# Edits to a minibinder against ABHD10

The target is mitochondrial palmitoyl-protein thioesterase ABHD10.

Target sequence: MKVTFAHGLWSSTDSSKAEWMRAQGWDVLTLDMRKYGWDQAAQTRVVLEAIDEHGPFDVLIGSSFGGLATANAAAQRPDANLRLVLLAPAFGYDDLVAKTLGDAGMKAWEENGEHAFHPPGWEEPVVMPWSFVEVARTHSWPDVHHPTIILHGSADDVVPLANSDQMASNYPHVSLHIVNDGHRLHESLGELISITRRVMGA

Starting binder sequence: MTERERNIARQQEIIRKGEAVLAVLERRYAYEAGRGSDPERVEEARRAAQNQDIYVRTHKIQLIYYKLTDN

Backbone model:
């Protein structure tokens, strides 16, 4: 089985999920999601290049922010024969950012044109331009035209399960598979064997 | 305890301590505003509370994004 894997924000191509998939004997193209920048337009571009230049793939797989980028990329190729498996995809991240930073912080970010973050374990800050937020406003809820299964943990305290439920309710091609797990789905990777077979048969 | 668990706990502690400082600064602002202090003094208290609030919320976003990582 030939798959793409789009990792989450502040992750790298060194992913325990990709390692697990390769251990199943899968041909995994791990995408460097940092290639063009941090925002969803840049992340989406990475996935589009894989679809357009390295396809066909049996399944496009993405985790968290990479799951959202996978959905955004597929939405730009509605006539392509694609199958998606999305691991706790970051639908609605525009609202999550805005609510967490609050009005004053969002206003300061816009006025300064940028906002600095210090990811845990990094030596250097990540400076995010205001365009990160502007892109979020148009990339948080992509249309879904392709057979898609969302795997989401019922104990996910980062991305609301309700956002994945909303996608499954709004799009007939989207199924939601709920497991008793957190955001990382580390106890649930075995579910990918049956989930990928199901989405491929759709 | 894994490095990931330690990093999360560190961020949570920064947030907890930051919220305690914010509560103090918010009370200071309410006191200065409520007693009709000099406008410059009131504005200094307001900005101190606002800057601390942004600091706390920035760490909350960092924690959210760190939890979104695959590792």
């Amino acid at each position: 089985m030939k798959v793409t894997f789009a990792h989450g924000l502040w992750s790298s191509t060194d992913s325990s999920k990709a390692e697990w998939m390769r251990a199943q004997g899968w041909d995994v193209l791990t995408l460097d999601m940092r290639k063009y920048g941090w925002d969803q337009a840049a992340q989406t571009r990475v996935v589009l290049e894989a679809i357009d230049e390295h396809g066909p793939f049996d399944v496009l797989i993405g985790s968290s922010f990479g799951g959202l980028a996978t959905a955004n990329a597929a939405a730009q190729r509605p006539d392509a024969n694609l199958r998606l498996v999305l691991l706790a995809p970051a639908f609605g991240y525009d609202d999550l950012v805005a609510k967490t930073l609050g009005d004053a912080g969002m206003k300061a970010w816009e006025e300064n044109g940028e906002h600095a973050f210090h990811p845990p374990g990094w030596e250097e800050p990540v400076v995010m331009p205001w365009s990160f937020v502007e892109v979020a406003r148009t990339h948080s809820w992509p249309d879904v035209h392709h057979p898609t299964i969302i795997l989401h943990g019922s104990a996910d305290d980062v991305v609301p399960l309700a956002n994945s439920d909303q996608m499954a309710s709004n799009y007939p091609h989207v199924s939601l598979h709920i497991v008793n797990d957190g955001h990382r789905l580390h106890e649930s990777l075995g579910e990918l064997i049956s989930i990928t077979r199901r989405v491929m048969g759709a | 305890m894994t490095e990931r668990e330690r990093n999360i706990a560190r961020q949570q502690e920064i947030i907890r301590k930051g919220e305690a400082v914010l509560a103090v600064l918010e009370r200071r602002y309410a006191y200065e505003a409520g007693r009709g202090s000099d406008p410059e003094r009131v504005e200094e208290a307001r900005r101190a509370a606002q800057n601390q609030d942004i600091y706390v919320r920035t760490h909350k976003i960092q924690l959210i994004y760190y939890k979104l990582t695959d590792n």

Every structure and binding effect described here is computed rather than measured.

## Q50K and R57G

With Q50K and R57G, both in the binder's second helix, predicted affinity decreases sharply. In the parent, Gln50 rests on target Ala104, while Arg57 lies along target Thr100 to Gly102 and hydrogen-bonds to the backbone of Lys99 and Thr100. The mutant cannot be placed reliably on the target. Glycine removes the arginine side chain and may loosen the helix, though Q50K could also contribute. The starting design remains the parent.

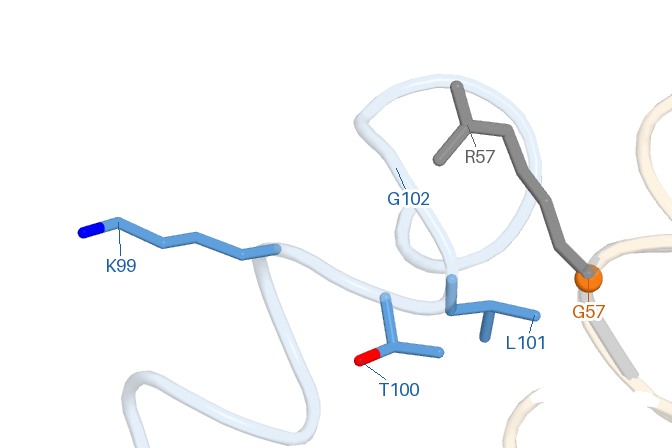
R57G laid onto the parent's pose, with the old side chain gray, the new residue orange and target Lys99 to Gly102 blue. Throughout, dashed lines are the polar contacts of just the one model drawn; only those that persist from model to model count as bonds in the text.

## I61L

I61L makes a far better predicted binder. In the second helix, Ile61 contacts target Thr100, Leu101 and Phe117; leucine exchanges Leu101 for Val97, and binder Tyr65 gains contact with target Phe117. The two side chains are equal in size, so shape probably matters: leucine branches farther from the backbone and also suits a helix better. This mutant becomes the parent.

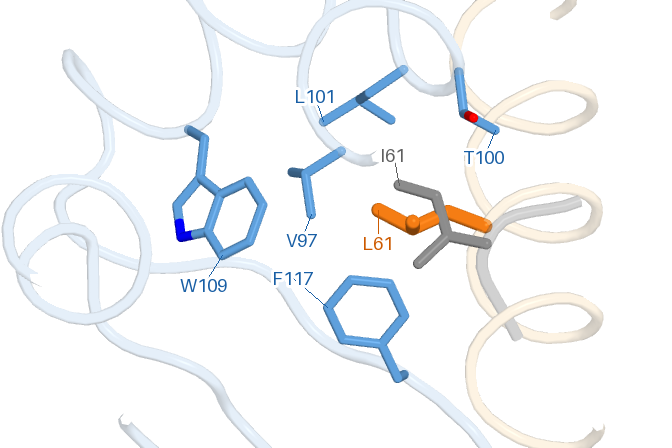
I61L among target Val97, Thr100, Leu101, Trp109 and Phe117.

## N7L and Y65W

Together, N7L and Y65W come out ahead in the prediction. In the first helix, Leu7 keeps asparagine's contact with target Pro120 and adds Gly121. Trp65, like tyrosine, meets target Leu9, Trp10, Phe117 and Phe132, but leaves Val97, reaches Met128 and hydrogen-bonds to Tyr93. Binder Thr58 loses its packing against target His115. Added nonpolar surface at either site could explain the gain, and both edits are carried forward.

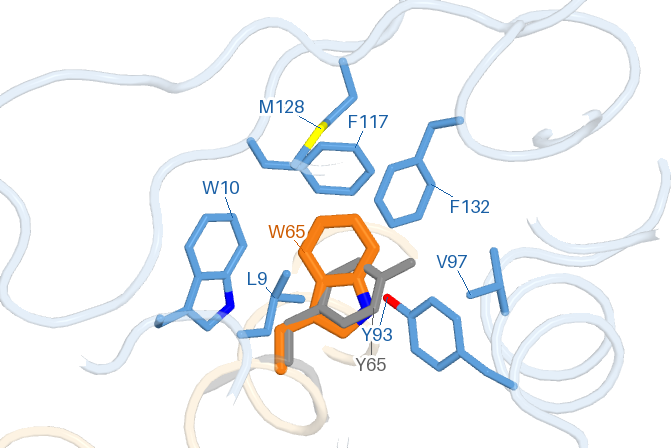
Y65W with target Leu9, Trp10, Tyr93, Val97, Phe117, Met128 and Phe132.

## Q11L and I54M

The mutant carrying Q11L and I54M is a much poorer predicted binder. Binder position 11 touches target Pro120 either way. Met54 keeps target Gly105 but trades Ala104 for Leu101 and His115, while binder Leu7, Gln50 and Arg57 lose some contact. The longer side chain may shift the helix, but these changes do not clearly explain so large a drop. Neither edit is kept.

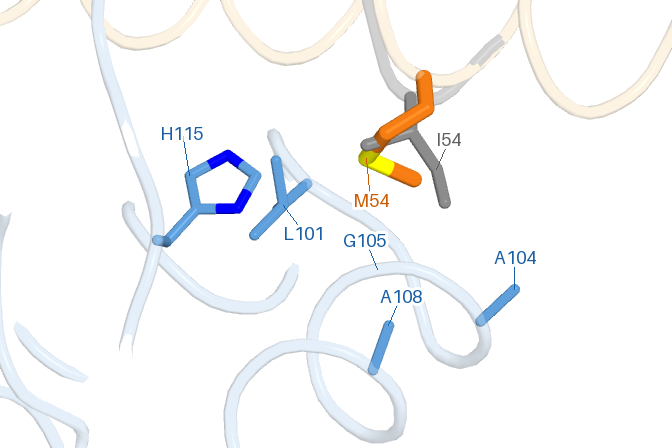
I54M beside target Leu101, Ala104, Gly105, Ala108 and His115.

## W65F and L68M

Predicted affinity increases with W65F and L68M. Binder Phe65 gives up target Tyr93 and regains Val97 within the same hydrophobic pocket. At the helix end, Met68 keeps target Val158 and adds Leu9, losing Tyr93, His183 and a backbone hydrogen bond to Ser64. Binder Gln62 and Tyr66 now reach target Trp10, and binder Thr58 packs against His115 again. A better nonpolar fit may outweigh the lost hydrogen bonds. Both edits enter the parent, their separate shares unknown.

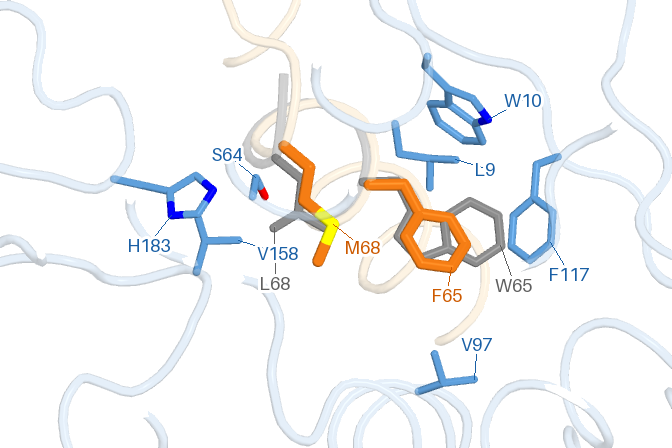
W65F and L68M with target Leu9, Trp10, Ser64, Val97, Phe117, Val158 and His183.

## R57P and K60Y

The combination of R57P and K60Y is predicted to be deleterious. Pro57 retains only target Leu101, losing arginine's hydrogen bonds to the target backbone, and proline probably strains the second helix as well. Binder position 60 only grazes target Thr100, whether lysine or tyrosine. The parent stays.

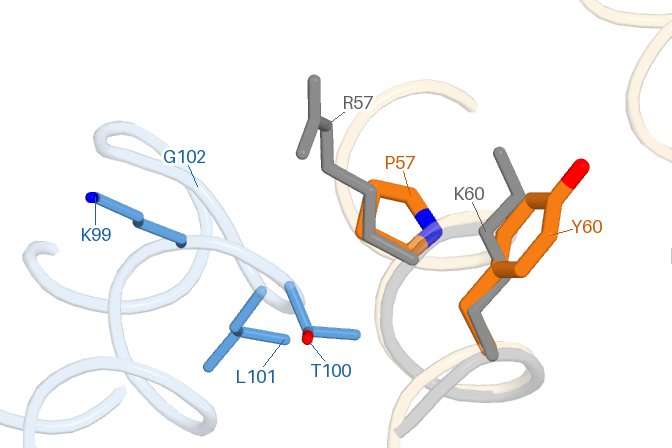
R57P and K60Y near target Lys99 to Gly102.

## L61K and Y66Q

L61K with Y66Q comes out far behind in the prediction. The parent's Leu61 sits against target Val97, Thr100 and Phe117, and its Tyr66 against Trp10 and Pro120. The mutant has no dependable modelled pose. Burying a charge at position 61 is a plausible cause, although losing the ring at 66 may add to it. Both edits are dropped.

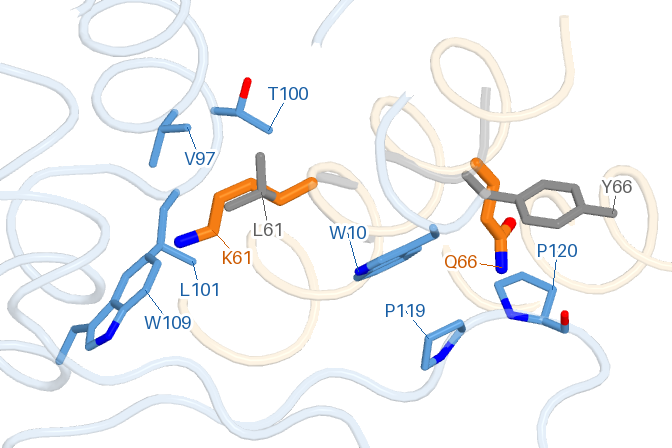
L61K and Y66Q laid onto the parent's pose, near target Trp10, Val97, Thr100 and Pro120.

## R57M and M68E

Predicted affinity decreases with R57M and M68E. Met57 touches only target Leu101 and cannot replace arginine's hydrogen bonds. Glu68 leaves target Val158 and hydrogen-bonds to target Ser64 and the backbone of target Leu9 and Phe65. These new bonds may not repay the loss at 57 or the cost of stripping water from a carboxylate. The parent is unchanged.

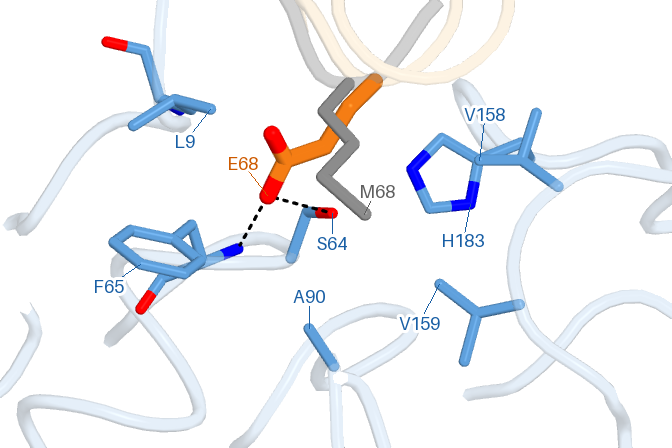
M68E among target Leu9, Ser64, Phe65, Val158 and His183.

## K60Y

On its own, K60Y is predicted to be neutral and is not kept. Tyrosine, like lysine, scarcely reaches target Thr100, although binder Arg57 stops packing against that residue. This points to proline as the source of the loss in the R57P and K60Y mutant.

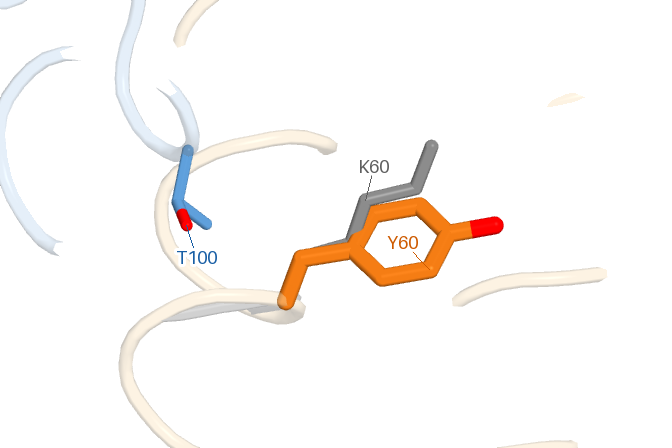
K60Y beside target Thr100.

## K60G and L61A

K60G and L61A give a poorer predicted binder. Position 60 remains peripheral, but Ala61 is too short to fill leucine's place against target Val97, Thr100 and Phe117. Binder Thr58, Gln62 and Phe65 also lose packing against target His115, Trp10 and Phe132, respectively. An underfilled pocket is the likely cost, perhaps compounded by a flexible glycine in the helix. Neither edit is retained.

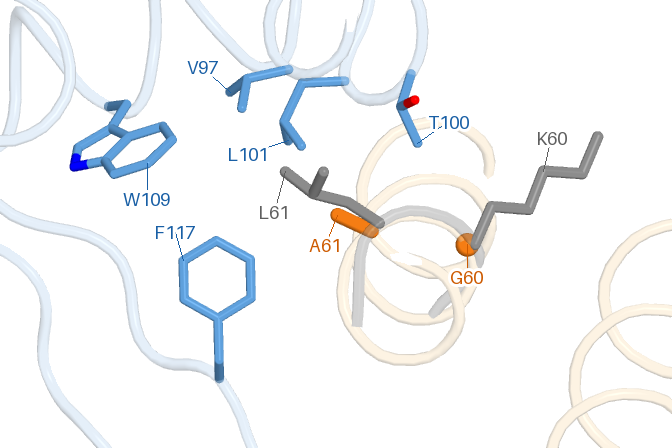
L61A and K60G with target Val97, Thr100, Leu101, Trp109 and Phe117.

## L7E and Y66S

The L7E and Y66S mutant comes out behind in the prediction. Glu7 still touches target Pro120 but loses Gly121, and Ser66 only brushes target Trp10 and Pro120, which tyrosine bridged. Both edits take nonpolar surface away from the same proline, which may explain the result. The parent stands.

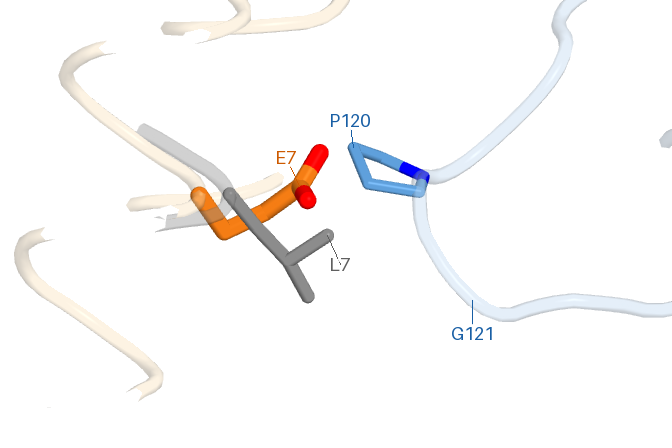
L7E next to target Pro120 and Gly121.

## R57V and Y66W

Pairing R57V with Y66W is predicted to be deleterious. Val57 keeps only target Leu101, and binder Gln50 and Ile54 lose target Ala104 and Gly105, respectively. Trp66 stays on target Pro120, trades Trp10 for Pro119 and hydrogen-bonds to the His118 backbone. The result again fits a need for arginine at 57, though tryptophan's effect is not isolated. Both edits are set aside.

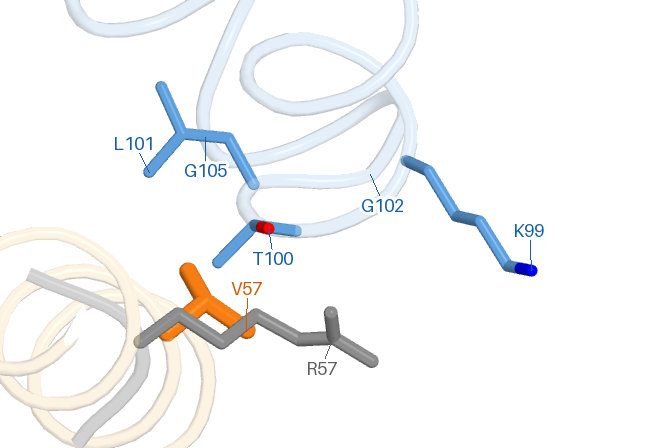
R57V with target Lys99 to Gly102 and Gly105.

## T58S and Q62A

Predicted affinity is essentially unchanged by T58S and Q62A. Ser58 preserves the hydrogen bond to target His115 without threonine's packing against His115 and Phe117. Ala62 keeps target Trp10 but loses Phe117 and His118, including a hydrogen bond to the latter's backbone. The lost contacts seem to add little net benefit. The parent stays as it is.

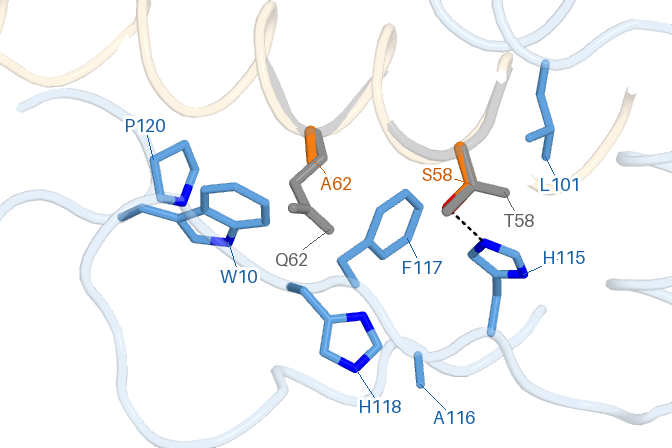
Q62A and T58S near target Trp10, His115, Phe117 and His118.

## L61A and D70A

With L61A and D70A, the mutant is a poorer predicted binder. Ala61 again leaves its pocket underfilled, and binder Phe65 loses target Phe132. In the binder's tail, Asp70 forms a salt bridge with target Lys17 and hydrogen-bonds to Ser63, Ser11 and the Gly8 backbone; alanine retains just a backbone hydrogen bond to Lys17. Either edit could account for the decrease, and neither is kept.

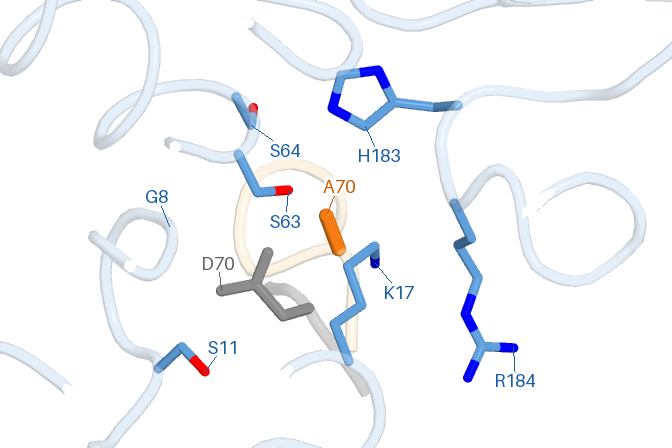
D70A among target Gly8, Ser11, Lys17 and Ser63.

## Q62F

Q62F comes out about level with the parent in the prediction. The ring keeps target Trp10 and Phe117 and exchanges His118 for Pro119 and Trp122. Contacts from the first helix rearrange: binder Leu7 moves to target Trp122, while binder Arg10 and Ile14 take over at Pro120. Gains and losses appear to cancel, and the edit is not adopted.

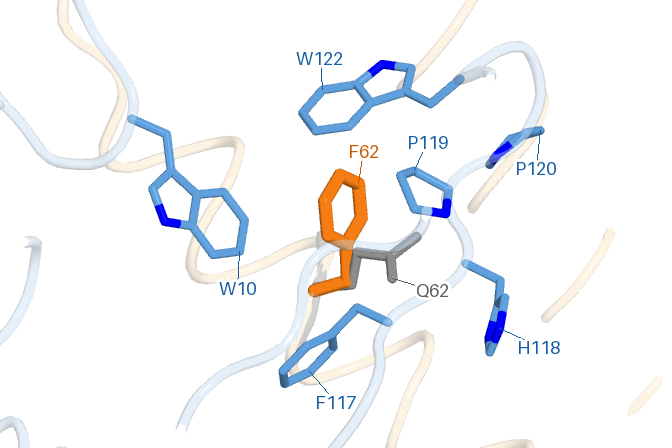
Q62F with target Trp10, Phe117 to Pro120 and Trp122.

## T58F and Y66M

The pair T58F and Y66M is predicted to be neutral. Phe58 loses the hydrogen bond to target His115 but extends to Leu101, Gly105 and Trp109. Met66 holds target Pro120 and swaps Trp10 for Pro119. Binder Arg57 loses its hydrogen bond to target Lys99, so the broader packing may merely offset lost polar contacts. The parent is retained.

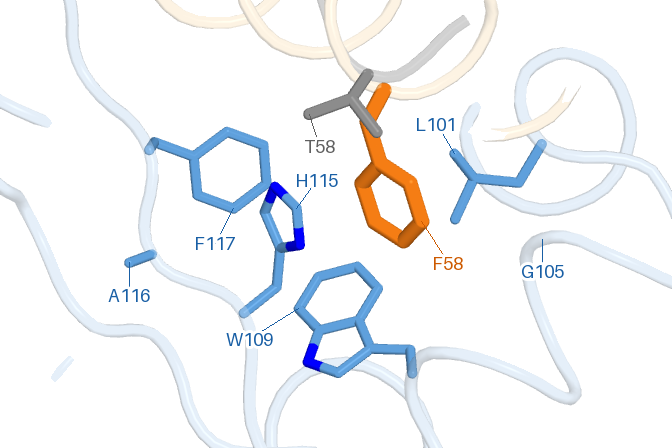
T58F among target Leu101, Gly105, Trp109, His115 and Phe117.

## Y66H and D70K

Predicted affinity decreases when Y66H accompanies D70K. His66 loses target Pro120 and hardly meets Trp10. Lys70 reaches target Arg184 and the His183 backbone, but puts a positive charge beside target Lys17, where aspartate made a salt bridge. Repulsion and reduced packing are both plausible causes. Neither edit is carried forward.

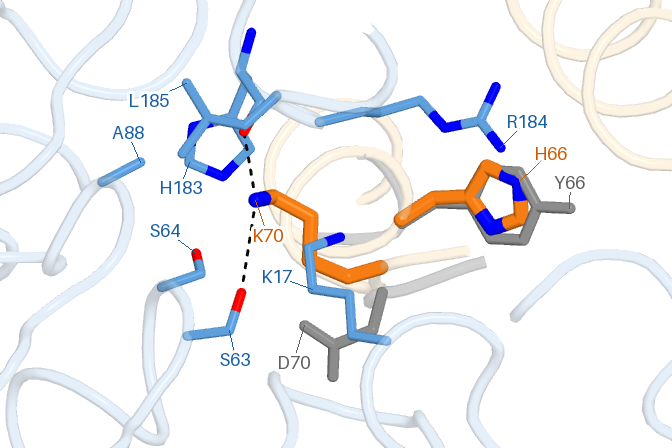
D70K and Y66H with target Lys17, Ser63, Ser64, His183 and Arg184.

## The design with N7L, I61L, Y65F and L68M

The best design overall carries these four edits. It is a far better predicted binder than the start, with a confidently modelled interface.

Final sequence: MTERERLIARQQEIIRKGEAVLAVLERRYAYEAGRGSDPERVEEARRAAQNQDIYVRTHKLQLIFYKMTDN

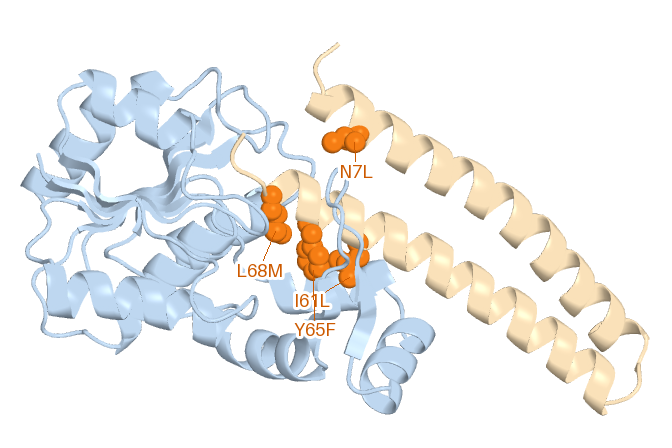
The final complex, with the target pale blue, the binder pale orange and the side chains changed from the start as orange spheres.

## What the predictions favor against ABHD10

The binder's second helix and tail carry most of the interface. The clearest preference is for leucine at 61, against target Val97, Thr100 and Phe117. Phe65 in the neighboring hydrophobic pocket and Met68 against target Leu9 and Val158 are favored as a pair. Leu7 and a large, mostly nonpolar residue at 66 appear to suit target Pro120.

The predictions also favor keeping binder Arg57, which hydrogen-bonds to the target backbone at Lys99 and Thr100, and Asp70, which pairs with target Lys17, though both inferences rest on double mutants. Binder positions 58, 60 and 62 are more tolerant, and aromatic rings there bring no predicted gain.

The mutants that fall behind suggest avoiding a small or charged residue at 61, any loss of Arg57, glutamate at 7 or 68, smaller polar residues at 66, alanine or lysine at 70, and Q11L together with I54M.